Substitutions in a nanobody against a Shewanella baltica nucleoside phosphorylase

The target is the pyrimidine/purine nucleoside phosphorylase of Shewanella baltica.

Target sequence: MSLLEQVSVSKKANIYFDGKVASRSVFFADGSKQTLGVVQPGEYEFSTSQGEIMEVISGRFEVLLPETTTWQEFNEGTQFELAANVSFKIRNTAIAEYCCSYL

Starting nanobody, numbered sequentially along the chain: EVQLVESGGGVVQPGRSLRLSCAASGFAVSDFFMHWVRQAPGKGLEWIGNISFTGRTTYNPSLKSLVTISRDDSTNTLYLQMNSLRAEDTAIYYCARSLYLFPGMTLKYFNYWGKGTLVTVSS

Modelled complex:
Amino acid sequence: MSLLEQVSVSKKANIYFDGKVASRSVFFADGSKQTLGVVQPGEYEFSTSQGEIMEVISGRFEVLLPETTTWQEFNEGTQFELAANVSFKIRNTAIAEYCCSYL
Amino acid sequence: EVQLVESGGGVVQPGRSLRLSCAASGFAVSDFFMHWVRQAPGKGLEWIGNISFTGRTTYNPSLKSLVTISRDDSTNTLYLQMNSLRAEDTAIYYCARSLYLFPGMTLKYFNYWGKGTLVTVSS
């Protein structure tokens, strides 16, 4: 079991795509932020306003990385990092979860 | 327009140190992943390491003790410090940029490359 310790958690969830993606914001003492997301099966486009590390917590995502045409698979326990101000897509065929760190 | 220009190459004696520079324009080096890659004569491309937008560095394990990557955000310049140079370090050295980073990533995912600077280690 992976735990985030000594954090503040927002009571209100972040809701996207008509509820198909929901996340919870988590704040650390140093001011850094993560979000914990649950994603229903589907395909979604995201953009970054700052650098991000996306970690797959459970399940599996396919990711269309910026400026690519081939989907890359990311299984539970793997991660990828993205620069600010880029767009990417994710898709999943079963419920999957992520932890996104904002840098 | 995105440009990367390496400099600082040349002939250097074995055992000496050399610092290469990569001047970037059209983007801020602190907003992306910046990489150093080299190609020895007759060999394929060898990734040296990177520096992330947070300043975190990651190195090829085989070169980790010999190199240090840094950057100066005020001059928008990436650096490669190489120490205890050997003849096998003779190569064209490139800087490159990527929009993302993941384990097992190949060099095809780097979207801009400099033209390289030649380092020759010879007595």
């Amino acid at each position: 079991m992976s735990l985030l310790e000594q954090v503040s958690v927002s009571k209100k969830a972040n809701i996207y795509f008509d509820g198909k993606v929901a996340s919870r914001s988590v704040f650390f003492a140093d001011g850094s932020k993560q979000t914990l997301g649950v994603v229903q099966p589907g395909e979604y486009e995201f953009s970054t306003s700052q650098g991000e590390i996306m970690e797959v917590i459970s399940g599996r995502f396919e990711v269309l990385l910026p400026e690519t045409t081939t989907w890359q698979e990311f299984n539970e326990g793997t991660q990828f990092e993205l620069a600010a101000n880029v767009s990417f897509k994710i898709r999943n065929t079963a419920i999957a979860e992520y932890c996104c760190s904002y840098l | 327009e995105v440009q990367l220009v390496e400099s600082g190459g040349g002939v250097v004696q074995p055992g000496r140190s050399l610092r290469l520079s990569c001047a970037a324009s059209g983007f801020a080096v602190s907003d992306f992943f910046m990489h150093w890659v080299r190609q020895a004569p007759g060999k394929g491309l060898e990734w040296i390491g990177n520096i992330s937008f947070t300043g975190r560095t990651t190195y090829n394990p085989s070169l980790k003790s010999l190199v240090t990557i840094s950057r100066d955000d005020s001059t928008n310049t990436l650096y490669l410090q190489m120490n205890s140079l050997r003849a096998e370090d003779t190569a064209i050295y490139y800087c490159a940029r990527s929009l993302y980073l993941f384990p097992g990533m190949t060099l095809k995912y780097f979207n801009y490359w400099g033209k390289g600077t030649l380092v020759t280690v010879s007595s």

Every structure and every effect on binding described here comes from computation, and none has been measured in an experiment.

With isoleucine in place of the binder's Val29, predicted affinity for the target stays about where it was. This position lies in CDR1, the first of the nanobody's three binding loops, but neither side chain keeps up any contact with the target. The substitution adds one carbon to an already branched, hydrophobic residue, and that carbon apparently has nothing on the target to engage. The starting design is kept.

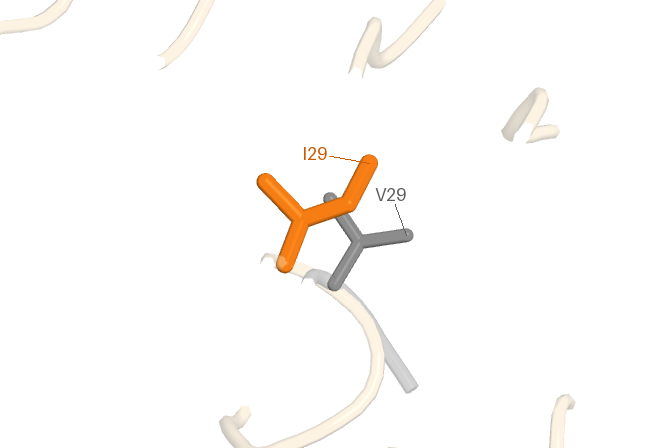
Isoleucine in place of binder Val29, with the old side chain gray and the new one orange; target residues, blue in these close-ups, are too distant to appear here. These views use one predicted model apiece and draw its polar contacts as dashes; the text goes by what most predictions agree on, which may be fewer bonds.

In the binder's CDR2, tyrosine in place of Arg56 decreases predicted affinity. The arginine forms a salt bridge with the target's Glu81, whereas the tyrosine cannot be placed with any certainty. A neutral ring cannot supply the positive charge that complements the glutamate, so losing that pairing is the likely cost. Arg56 stays.

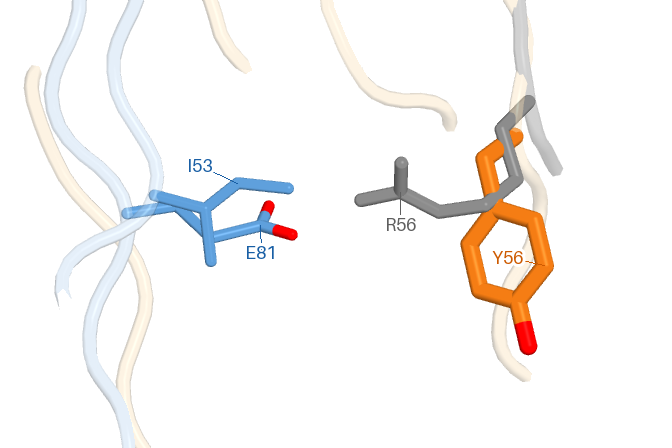
Tyrosine in place of binder Arg56, shown with target Ile53 and Glu81.

With aspartate in place of Tyr109 in the binder's CDR3, modelled binding comes out much stronger than for the best design so far. The tyrosine lies against target Thr68 and hydrogen bonds to target Gln72, while the aspartate has no lasting contact with the target. Other CDR3 residues take over those partners: binder Tyr100 now meets Thr68, giving up target Leu82, and binder Phe102 reaches Gln72. A reasonable reading is that the bulky tyrosine keeps the rest of the loop from settling against the target, although this one mutant cannot separate removing the ring from adding a charge. A residue can make respectable contacts and still be worth replacing. Asp109 is carried forward.

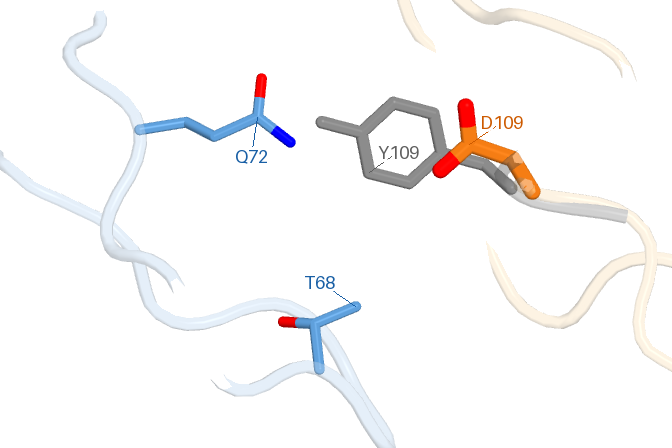
Aspartate in place of binder Tyr109, shown with target Thr68 and Gln72.

Given serine in place of Thr54 in the binder's CDR2, binding is expected to improve. Both residues rest against Leu103 at the end of the target chain. Serine keeps the hydroxyl and drops the methyl group, which may let it sit more comfortably beside the leucine, but the contacts themselves show no difference that explains the gain. The best design so far now has both Ser54 and Asp109.

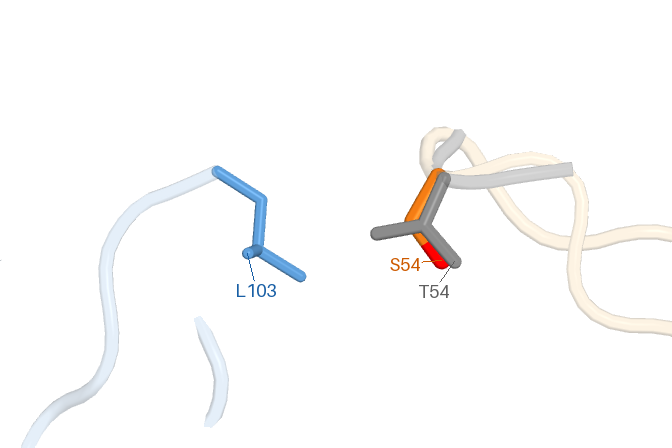
Serine in place of binder Thr54, shown with target Leu103.

When isoleucine in place of binder Val29 is tried on this updated design, computed affinity is again essentially unchanged. Neither residue engages the target in a sustained way, so the substitutions in CDR2 and CDR3 seem to have given this CDR1 position no new role. Valine is retained.

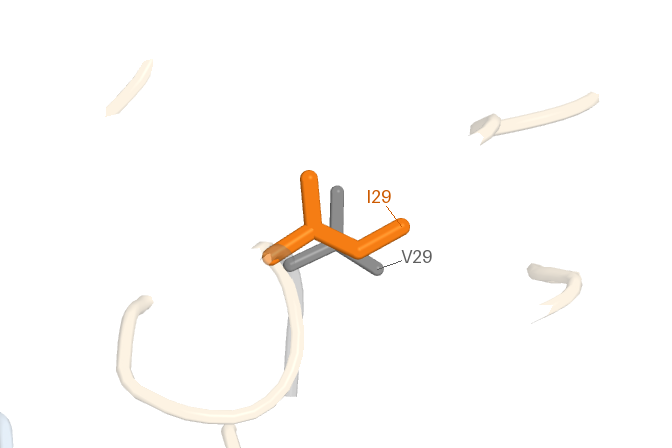
Isoleucine in place of binder Val29, with no target residue near enough to be drawn.

In the binder's CDR1, leucine in place of Phe33 sharply decreases predicted affinity. The phenylalanine ring spans target Glu81, Leu82 and Ala83, where a strand runs into a loop. Leucine still touches Glu81 and Ala83 but loses Leu82. It may fit this stretch less well than a broad, flat ring does, though the lost contact alone need not be the cause of so large a drop. Phe33 is kept.

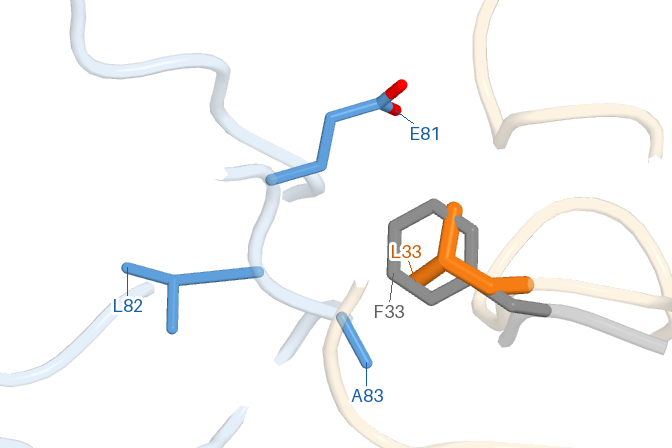
Leucine in place of binder Phe33, shown with target Glu81, Leu82 and Ala83.

With histidine in place of binder Arg56, binding is predicted to be weaker than for the best design so far. The salt bridge from CDR2 to target Glu81 disappears, and histidine finds no stable partner on the target. It is shorter than arginine and mostly uncharged at neutral pH. Together with the tyrosine mutant, this suggests that the position needs a positive charge on a side chain long enough to reach the glutamate. The arginine remains.

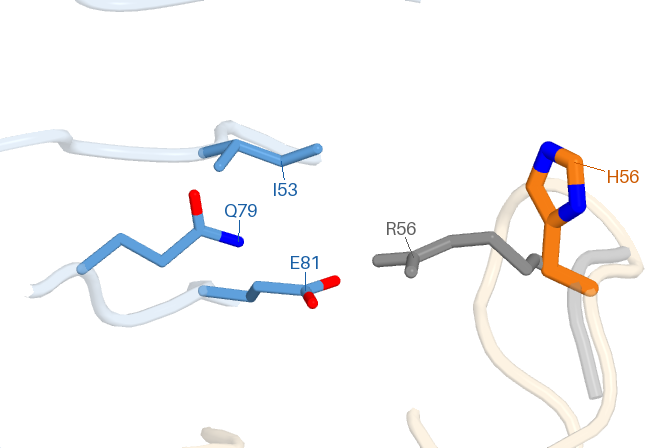
Histidine in place of binder Arg56, shown with target Ile53, Gln79 and Glu81.

Given leucine in place of Phe102 in the binder's CDR3, the expected binding is greatly diminished. Phenylalanine covers a largely hydrophobic patch made of target Leu65, Gln72, Phe74 and Phe80, of which leucine reaches only Leu65 and Phe74. The effects extend to CDR1, where binder Asp31 loses its backbone hydrogen bond and packing with target Ala84, and binder Phe32 comes away from target Ala83. Binder Phe53 picks up Ala83, apparently without making up the difference. The ring probably suits the target's aromatic residues and helps seat the wider interface, so hydrophobicity alone seems insufficient. The substitution is dropped.

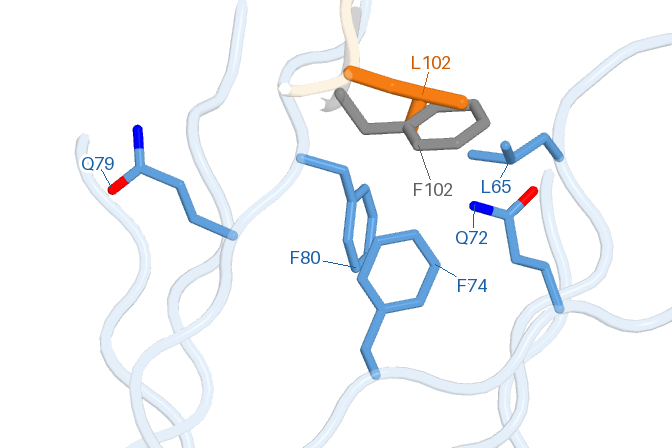
Leucine in place of binder Phe102, shown with target Leu65, Gln72, Phe74, Gln79 and Phe80.

With isoleucine in place of binder Phe33, modelled affinity holds roughly level. Isoleucine only grazes target Ala83, giving up the ring's packing along Glu81, Leu82 and Ala83, while binder Phe53 in CDR2 gains a contact with target Ile53. That gain might compensate. Still, isoleucine keeps less of the original packing than leucine does and fares far better, so the contacts at position 33 do not explain the two results, and an aromatic ring cannot be called essential there. With no clear gain, the design keeps Phe33.

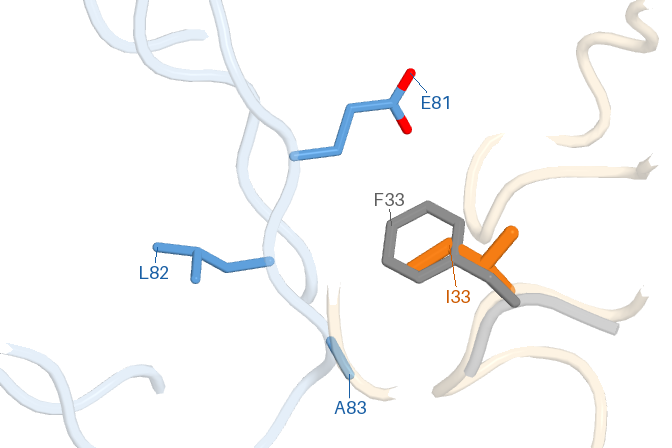
Isoleucine in place of binder Phe33, shown with target Glu81, Leu82 and Ala83.

In the binder's CDR3, histidine in place of Leu101 lowers computed affinity. Leucine makes a backbone-to-backbone hydrogen bond with target Glu81 and also packs against that residue. The more polar histidine preserves the hydrogen bond but not the packing. In CDR1, binder Asp31 and Phe32 lose their holds on target Ala84 and Ala83, respectively, while binder Phe53 gains target Leu82 and Ala83. This looks like a shift in how the binder sits, and the substitution is not kept.

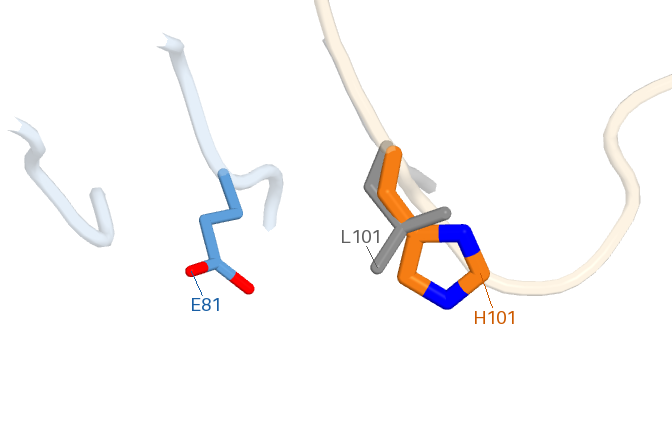
Histidine in place of binder Leu101, shown with target Glu81.

With valine in place of binder Leu101, predicted binding comes out weaker than for the best design so far. Valine retains both the backbone hydrogen bond and the packing with target Glu81. Even so, the same CDR1 contacts with target Ala83 and Ala84 vanish, and binder Phe53 again picks up Ala83. Lost packing on Glu81 therefore cannot account for both mutants at this position. More plausibly, leucine's length and shape support an arrangement in which CDR1 also reaches the target. Leu101 stays.

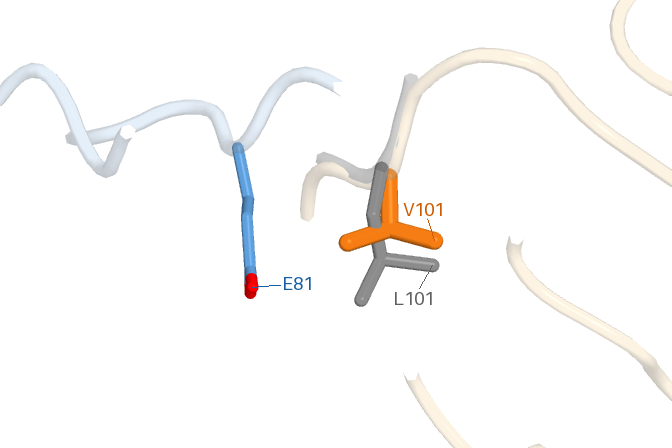
Valine in place of binder Leu101, shown with target Glu81.

Given tryptophan in place of Phe32 in the binder's CDR1, much poorer binding is expected. Either ring contacts target Ala83, but with tryptophan the neighboring binder Asp31 loses its backbone hydrogen bond and packing with target Ala84, and binder Phe53 parts from target Glu52. Alanines allow a close approach, and the larger indole may hold the binder too far off this loop for the backbones to pair. Phe32 is retained.

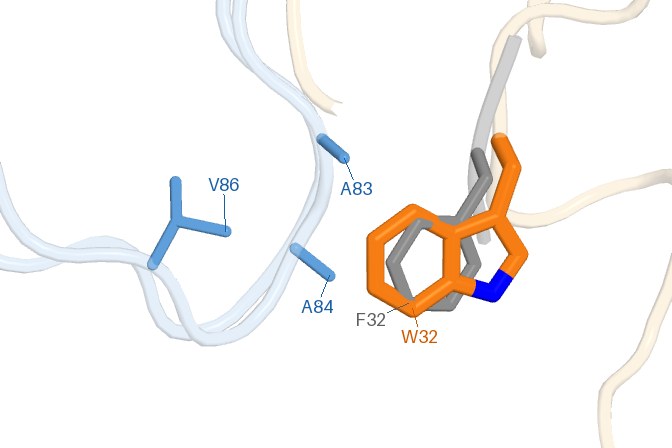
Tryptophan in place of binder Phe32, shown with target Ala83, Ala84 and Val86.

With valine in place of Leu99 in the binder's CDR3, predicted affinity falls steeply. Leucine nestles against target Pro66, Glu67 and Val86 while its backbone hydrogen bonds to that of target Ala83. The shorter valine keeps the hydrogen bond but packs only against Pro66. Binder Asp31 also lets go of target Ala84, and binder Phe53 of target Glu52. A hydrogen bond gained between binder Asn111 and target Glu67 does not rescue the mutant. Leucine's extra reach seems necessary to bridge these parts of the target, and it stays in the design.

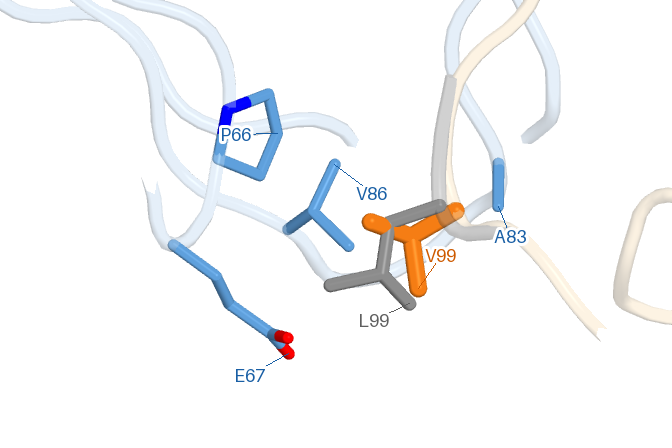
Valine in place of binder Leu99, shown with target Pro66, Glu67, Ala83 and Val86.

In the binder's CDR3, aspartate in place of Asn111 decreases modelled affinity. In the best design so far, the asparagine only brushes target Glu67. Aspartate is nearly the same shape but puts a negative charge close to that glutamate, making repulsion the likely explanation. Even a position with little direct contact can apparently do harm if its charge matches a neighbor's. Asn111 is kept.

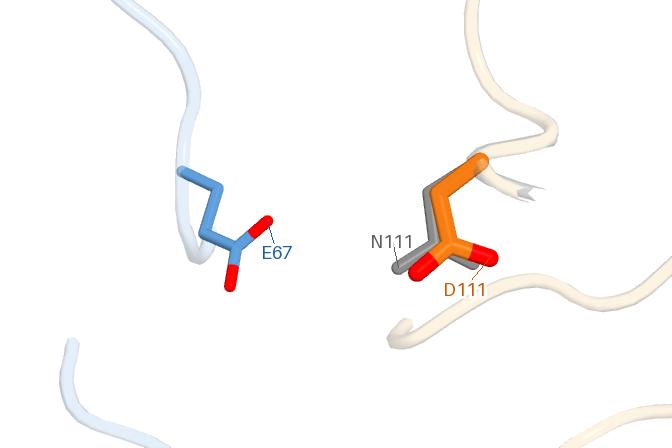
Aspartate in place of binder Asn111, shown with target Glu67.

With asparagine in place of binder Phe102, computed binding is weaker than for the best design so far. Asparagine still meets target Leu65 and Phe74 and forms a hydrogen bond to Gln72, but it does not reach Phe80. The penalty is smaller than with leucine, even though asparagine is polar, perhaps because it stays engaged with Gln72 and leaves the CDR1 contacts intact. Both replacements lose target Phe80, which supports the idea that the ring is valuable for covering the whole patch. Phe102 remains.

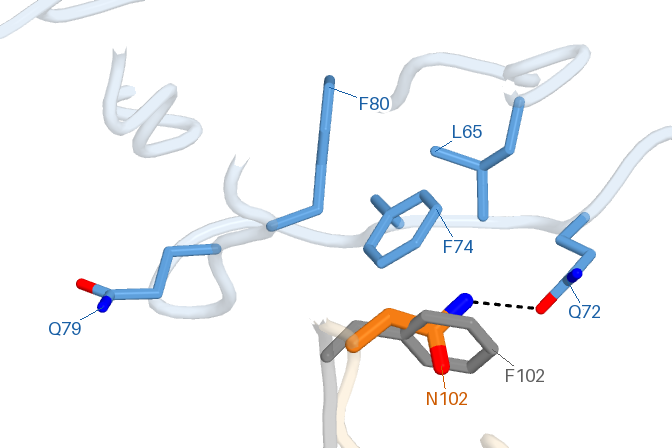
Asparagine in place of binder Phe102, shown with target Leu65, Gln72, Phe74, Gln79 and Phe80.

Given phenylalanine in place of Tyr100 in the binder's CDR3, the expected binding is about the same. Both rings lie against target Leu65, Pro66 and Thr68, suggesting that the ring does the work and the tyrosine hydroxyl adds little. The substitution is not carried forward.

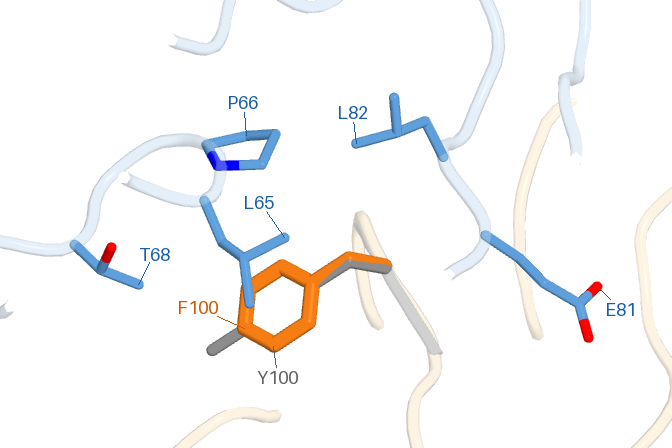
Phenylalanine in place of binder Tyr100, shown with target Leu65, Pro66, Thr68, Glu81 and Leu82.

The best design overall has serine in place of Thr54 and aspartate in place of Tyr109. It is predicted to bind far better than the starting nanobody, and its interface is modelled with confidence.

Final sequence: EVQLVESGGGVVQPGRSLRLSCAASGFAVSDFFMHWVRQAPGKGLEWIGNISFSGRTTYNPSLKSLVTISRDDSTNTLYLQMNSLRAEDTAIYYCARSLYLFPGMTLKDFNYWGKGTLVTVSS

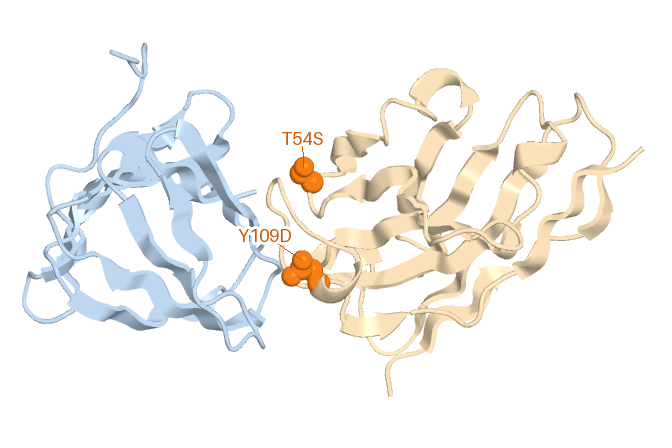
The whole final complex, with the target pale blue, the binder pale orange, and the side chains of binder Ser54 and Asp109 as orange spheres.

For this target, the predictions favor a hydrophobic run in the binder's CDR3 with closely specified shapes. That means leucine at 99 to reach target Pro66, Glu67 and Val86, tyrosine or phenylalanine at 100 against Leu65, Pro66 and Thr68, leucine at 101 beside Glu81, and phenylalanine at 102 across Leu65, Gln72, Phe74 and Phe80. Backbone hydrogen bonds from binder positions 101, 99 and 31 to target Glu81, Ala83 and Ala84 accompany this packing, and several of the poorer mutants lose the one to Ala84.

Around that core, the predictions favor a binder with arginine at 56 to pair with target Glu81, serine over threonine at 54 beside target Leu103, and aspartate over tyrosine at 109. They prefer phenylalanine at 32 and accept phenylalanine or isoleucine at 33. Binder Phe53 rests on target Gly51, Glu52 and Leu103, though no alternative is tested there. The binder changes they argue against are shorter or more polar side chains in the leucine and phenylalanine positions of that CDR3 run, tryptophan at 32, leucine at 33, loss of the positive charge at 56, and a negative charge at 111 next to target Glu67.